# A nanobody against an archaeal DUF1937 domain

The target was an archaeal protein containing DUF1937, a domain of unknown function. Its binding site was largely helical, with adjoining loops and the end of the chain.

Target sequence: MIEYLATPYTHENPFIMDFRAAVSDIIAADLMRQGRVIFAPITMCHPLATKYKLPQDWKFWGKFDEEFIKICGKLLVITLKGWKESTGVTAEIKLAKKYEIPIEYIDPEPYIKL

Starting nanobody sequence: QVQLQESGGGLVQAGGSLRLSCAASGSKYLPAGMGWYRQAPGKQRELLASITLSGSTTYADSVKDRFTISRDNAKNTVYLQINSLKPEDTAVYYCNSAELIGSDGYEEYWGQGTQVTVSS

Modelled complex:
């Protein structure tokens, strides 16, 4: 079953966006190492948006992400600081509730603490 | 408290190379970005190179072909390889770290600096 990994991402400071994308990659890789079937939209979106100058907001990516949420069996939400205020994460949670997809929250602390 | 310790500076002949190191200690989390600056006497501090957590790099045009920034996340250390050194590269070289304080803020930390002197 596909699990959709949601991470706060969009920020005007590119270091913060890169950090958020890196955290998504680290957690996705760990879950995949455990044999879980992960779709991490930020892992695909971040290099495309930065390399080819695509928009980085929900207005552009939302339709794309909604199609993947429809076919997933679980939404995973990384609770990285700022996730409650994230337009993208808020929209993804609302979509998961709409499609009756269970939501699991993942604490990022073990992955980013030195 | 985050502390940055530069090393690897010194006196070198023109055309030579040095490898500067900056080790960060006291960080709770991986830094969002790290960078190198320099300041010659009587001049403004100049950004030379920066590197993000994912390894994305930026260089000043003046050093683009001669300097290489890298980082070792396991050691929380950033490096600057400085090649083909010229007398005008003589300066104090400073390490900088951007530590996240939330989703939309960060705090900057600076090292004490390491002197690089290039003789002709």
């Amino acid at each position: 079953m596909i699990e959709y990994l949601a991470t706060p991402y969009t920020h005007e400071n590119p270091f913060i966006m890169d950090f958020r994308a890196a955290v998504s990659d680290i957690i996705a890789a760990d879950l995949m190492r455990q044999g879980r079937v992960i779709f991490a939209p930020i892992t695909m979106c971040h290099p495309l948006a930065t390399k080819y100058k695509l928009p980085q907001d929900w207005k552009f990516w939302g339709k794309f992400d909604e199609e993947f949420i429809k076919i997933c069996g679980k939404l995973l939400v990384i609770t990285l600081k700022g996730w409650k205020e994230s337009t993208g994460v808020t929209a993804e949670i609302k979509l998961a509730k709409k499609y009756e997809i269970p939501i699991e929250y993942i604490d990022p602390e073990p992955y980013i603490k030195l | 408290q985050v502390q940055l310790q530069e090393s690897g500076g010194g006196l070198v002949q023109a055309g030579g190379s040095l490898r500067l190191s900056c080790a960060a200690s006291g960080s709770k989390y991986l830094p969002a970005g790290m960078g190198w600056y320099r300041q010659a006497p009587g001049k403004q501090r100049e950004l030379l190179a920066s590197i993000t957590l994912s390894g994305s790099t930026t260089y000043a045009d003046s050093v683009k072909d001669r300097f290489t920034i890298s980082r070792d996340n396991a050691k929380n250390t950033v490096y600057l390889q400085i090649n083909s050194l010229k007398p005008e590269d003589t300066a104090v070289y400073y390490c900088n770290s951007a530590e996240l304080i939330g989703s939309d803020g960060y705090e900057e930390y600076w090292g004490q600096g390491t002197q690089v002197t290039v003789s002709s």

Residues are numbered sequentially along each chain, not by an antibody scheme. All structures and binding effects described here were computed, not measured.

At the outset, the binder's CDR1 loop lay along the target's tail, hydrogen-bonding to E109 and to the backbone of I112 and L114. CDR2 met a helical face presenting target F15, D18, F19 and A22, while CDR3 reached target H11, I16, F19 and K81. Each step altered the running best, initially this starting design, and was compared with it.

## 1. G102E

According to the model, G102E likely had no effect on binding. The binder's glycine had only grazed target K81, whereas glutamate formed a salt bridge with it. Exposed ion pairs often barely repay the cost of shedding water, which may have applied here. The substitution was not kept.

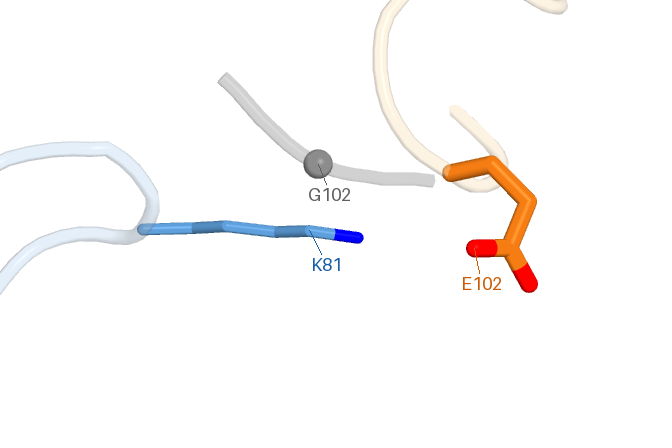
G102E beside target K81, with the old side chain in gray, the new one in orange and target residues in blue. Each close-up shows one of several predicted models, with close polar atoms joined by dashes; the text goes by what most predictions agree on, which may be fewer bonds.

## 2. K28Y

Modelled next was K28Y, which appeared to leave binding unaffected. Tyrosine preserved the backbone hydrogen bond to target L114, a bond that needs no particular side chain, and added packing against target K113. The extra contact brought no evident benefit, and lysine stayed.

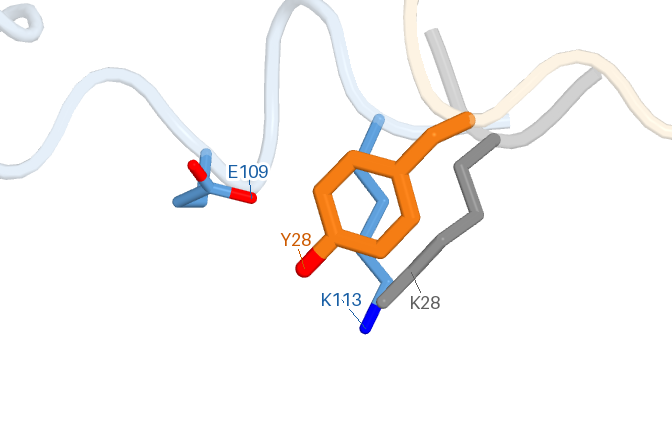
K28Y with target E109 and K113.

## 3. I101K and G102S

The I101K/G102S variant showed essentially unchanged predicted binding. The backbone hydrogen bond from binder residue 101 to target K81 disappeared, and serine brushed K81 as lightly as glycine had. That bond therefore seemed dispensable. Neither substitution was retained.

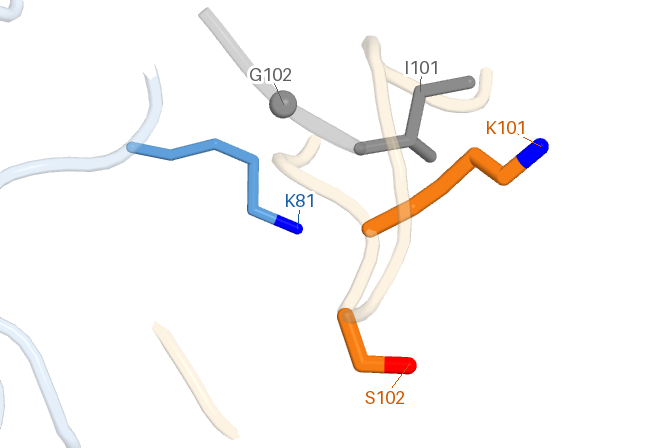
I101K and G102S near target K81.

## 4. K28W, Y29F and D104H

Between the running best and the K28W/Y29F/D104H variant, the better predicted binder was the running best. The variant, which was discarded, could not be placed on the target with confidence. Phenylalanine lacks the hydroxyl with which binder Y29 presumably bonded to target E109, but added bulk at position 28 or disturbed packing between binder D104 and target H11 could also have mattered.

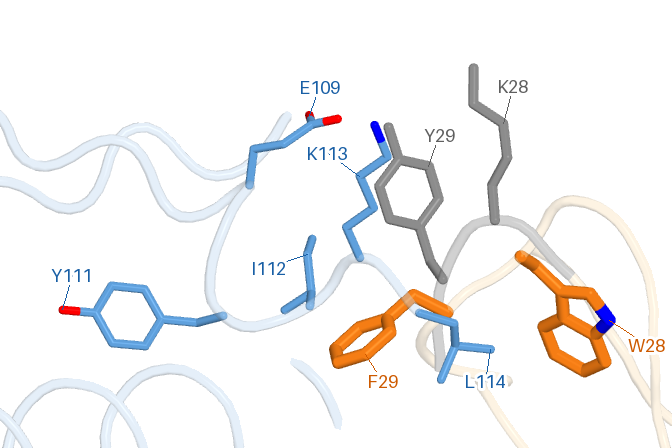
Y29F and K28W laid onto the earlier design's pose, with target E109 and Y111 through L114.

## 5. G102A and Y106R

By the model's account, G102A with Y106R likely made no difference to binding. The binder's faint contacts with target K81 and N13, respectively, vanished, and its pose shifted. These CDR3 positions apparently contributed little, and the starting design remained the running best.

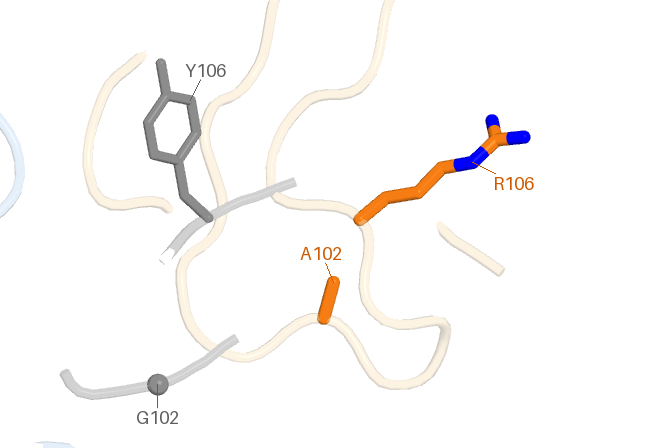
Y106R and G102A, with the old binder laid onto the new pose and no target residue close enough to be drawn.

## 6. T52G

The change modelled here was T52G, and it appeared to enhance binding. Threonine had packed against target F15 and D18 and hydrogen-bonded to D18; glycine scarcely reached D18. The lost contacts did not explain the gain, although removing a branched side chain may have let CDR2 settle more comfortably against the helix. This variant became the running best.

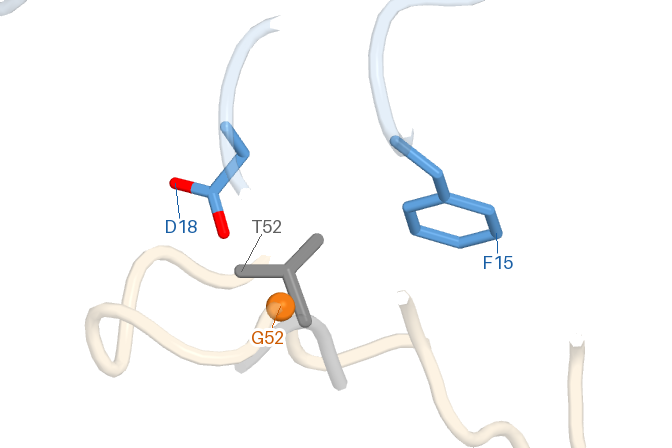
T52G with target F15 and D18.

## 7. P31I and S54T

The P31I/S54T variant showed better predicted binding. Threonine kept serine's backbone and side-chain hydrogen bonds to target D18 and, with its extra methyl group, packed against D18, A21 and A22. Isoleucine made no lasting contact where proline had grazed target F19. The threonine offered the more visible explanation, but replacing proline could also have relaxed CDR1. Both were carried forward.

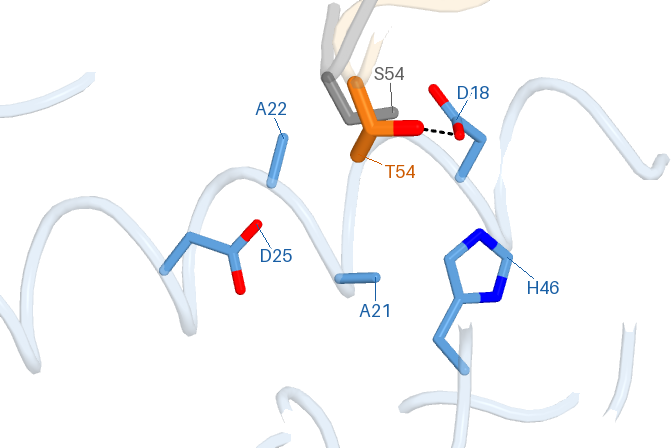
S54T among target D18, A21, A22, D25 and H46.

## 8. Y29E, L30K and Y106W

Of the running best and the Y29E/L30K/Y106W variant, the running best was by far the better predicted binder. No reliable pose emerged for the variant, and it was dropped. Binder Y29 and L30 had gripped the target's tail, and Y106 had by then come to rest on target N13 and I16. Plausibly, glutamate was repelled by target E109 and lysine suited the nonpolar I112 and L114 poorly, though no substitution was tested alone.

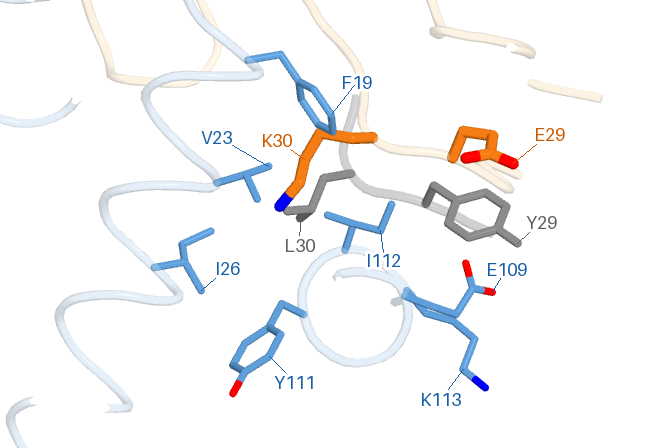
L30K and Y29E laid onto the earlier design's pose, with target residues including F19, I26, E109 and I112.

## 9. A32V and D104T

The model indicated that A32V with D104T likely diminished binding severely, although contacts increased. Valine touched target F15 as well as F19, which alanine had already met, and binder L30 gained packing on F19. Threonine skimmed target H11, where aspartate had lost steady contact. The contacts gave no clear cause; a branched residue may have crowded the phenylalanines. The pair was rejected.

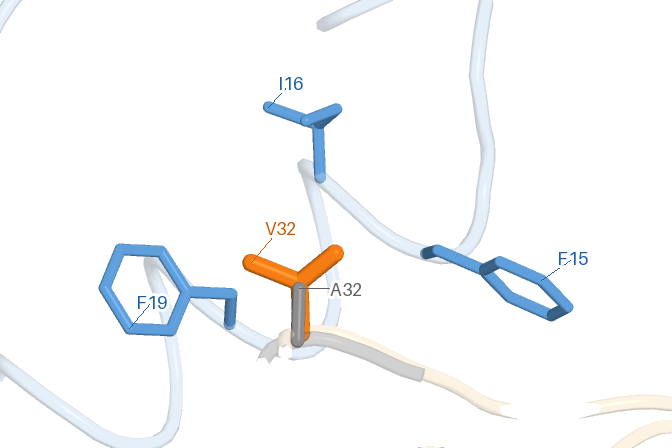
A32V with target F15, I16 and F19.

## 10. S56T and S103D

When S56T and S103D were modelled together, binding appeared unaffected. Threonine turned a marginal contact with target D18 into a hydrogen bond. Aspartate lost serine's backbone hydrogen bond to target G82 and only brushed K81. The effects may have cancelled, or both may have been small. The running best stood.

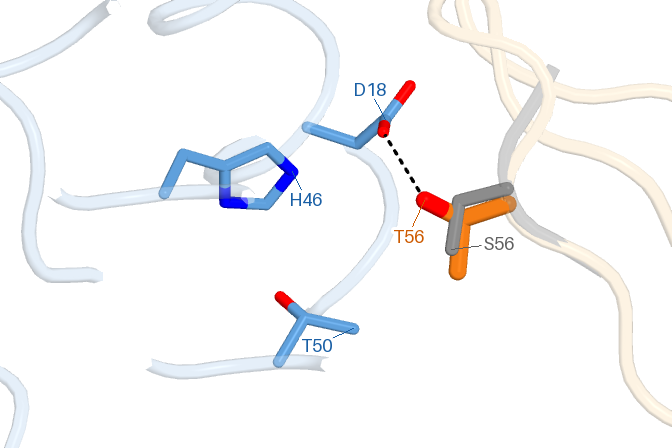
S56T with target D18, H46 and T50.

## 11. K28T, S56Y and T58E

The K28T/S56Y/T58E variant showed much better predicted binding. Where serine had hardly reached target D18, tyrosine packed against P14, F15, D18 and T50. Glutamate brought the previously unengaged position 58 against target F15, threonine preserved the backbone bond to target L114, and binder L30 gained packing on target F19. The broad aromatic ring was a plausible source of the gain, but its share was not isolated. All three entered the running best.

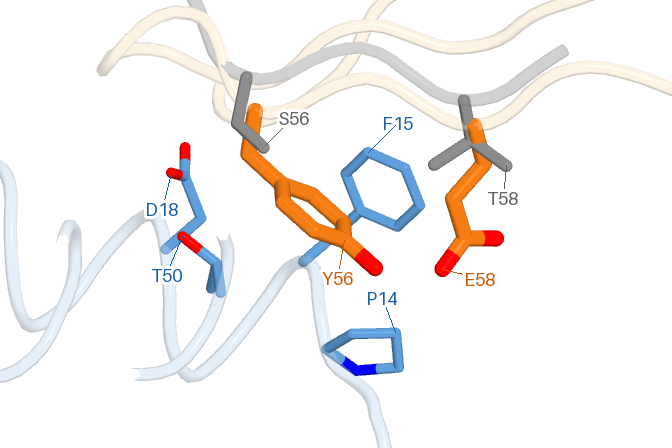
S56Y and T58E with target P14, F15, D18 and T50.

## 12. G52T and T54S

Comparing the running best with the G52T/T54S variant, the model strongly preferred the running best. These reversions restored the hydrogen bond from position 52 to target D18 but removed the packing of position 54 on D18, A21 and A22. Binder A32 gained contact with target F15, yet binder Y56 lost its hold on P14, F15 and D18. Glycine 52 may thus have left room for the tyrosine to seat itself. The reversions were not adopted.

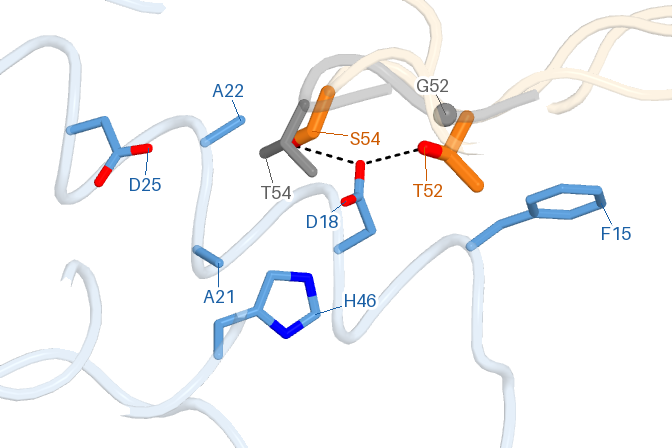
T54S and G52T with target residues including F15, D18, A21 and A22.

## 13. E58K, S103D and Y106E

In the model, the combination of E58K, S103D and Y106E likely weakened binding. Lysine largely gave up glutamate's packing on target F15. Aspartate lost serine's packing and hydrogen bond with target K81, although binder D104 moved against that residue, and position 106 lost its faint contact with target N13. S103D had been tolerated in step 10, albeit in a different setting, so the cause remained uncertain. None was kept.

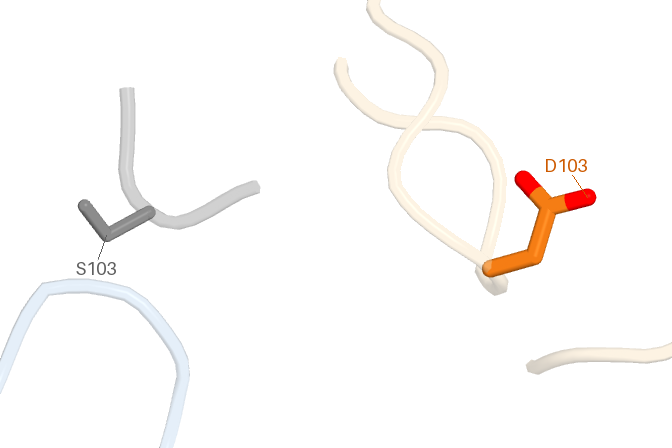
S103D, with the old binder laid onto the new pose and no target residue near enough to be drawn.

## 14. G52R, D104E and G105M

Modelling G52R, D104E and G105M together suggested greatly impaired binding, with no trustworthy pose. Binder D104 had only skimmed target H11 and I16, and G105 had made no steady contact. Arginine might have paired with target D18, but its bulk in the space beside F15 was a likely difficulty, consistent with the earlier preference for glycine. The CDR3 changes could have contributed, and the variant was set aside.

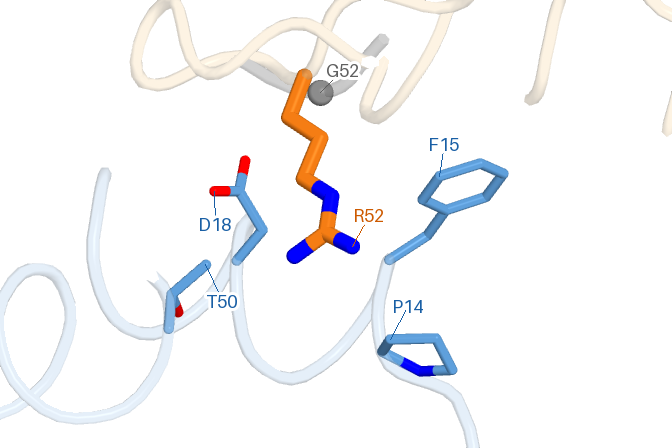
G52R with target P14, F15, D18 and T50.

## 15. S27V and S103E

The S27V/S103E variant showed poorer predicted binding. Valine packed on target L114, which serine had only grazed. At position 103, packing and a hydrogen bond to the backbone of target K81 gave way to a bond from the binder's own backbone, with no salt bridge. That exchange may have outweighed the new packing, though the two effects were not separated. Both serines stayed.

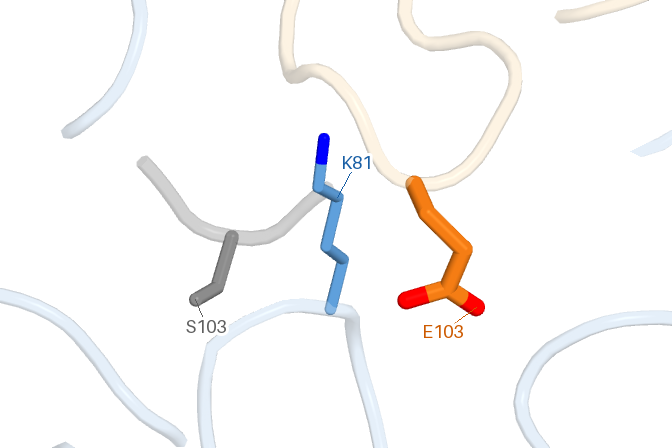
S103E near target K81, with the old binder laid onto the new pose.

## 16. G33A

Of the running best and the G33A variant, the better predicted binder was the variant. Glycine had made no steady contact, whereas alanine packed on target F15, and binder L100 regained packing on target I16. The methyl group probably filled a small gap beside the aromatic ring and may also have steadied the backbone. The substitution was kept.

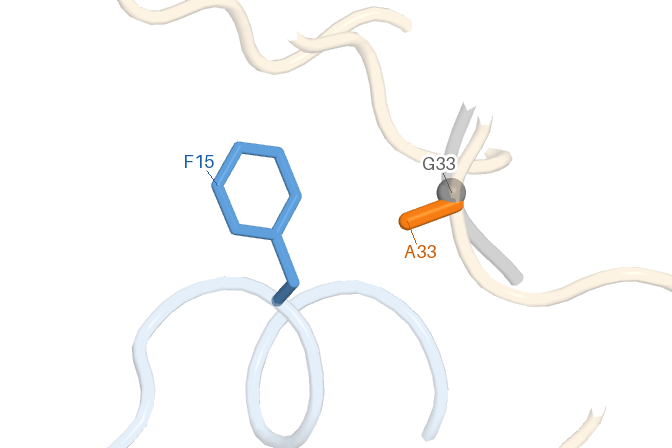
G33A beside target F15.

## The resulting design

The best design overall came from step 16 and carried K28T, P31I, G33A, T52G, S54T, S56Y and T58E. It was predicted to bind far better than the starting nanobody, with a confidently modelled interface.

Final sequence: QVQLQESGGGLVQAGGSLRLSCAASGSTYLIAAMGWYRQAPGKQRELLASIGLTGYTEYADSVKDRFTISRDNAKNTVYLQINSLKPEDTAVYYCNSAELIGSDGYEEYWGQGTQVTVSS

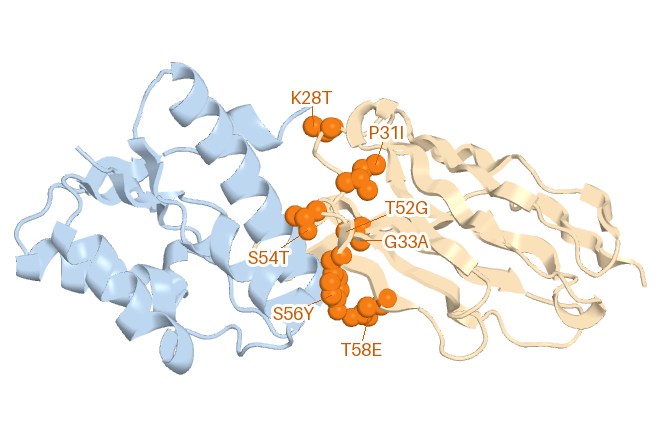
The whole final complex, with the target in pale blue, the binder in pale orange and side chains that differ from the start as orange spheres.

## What the target wants from a binder

The predictions favored close packing around target F15 and F19, supplied by small alanines at binder positions 32 and 33, S50, and leucines at 53 and 100. In CDR2, they favored glycine at 52, threonine at 54 to bond with target D18 while covering A21 and A22, and tyrosine at 56 to span P14, F15, D18 and T50. Glutamate at 58 also lay against F15. Of the adopted substitutions, only T52G and G33A were tested singly.

Along the target's tail, the favored designs kept binder Y29 bonded to E109, a nonpolar L30 against I112 and L114, and backbone hydrogen bonds from positions 28 and 30. Position 28 accepted lysine, tyrosine or threonine.

The predictions counselled against larger residues at 32 or 52 and charged ones at 29 or 30, although much of that evidence came from combined substitutions. Acidic CDR3 residues near target K81 brought no predicted gain. Overall, the model favored a good fit to the helical face over additional salt bridges or hydrogen bonds.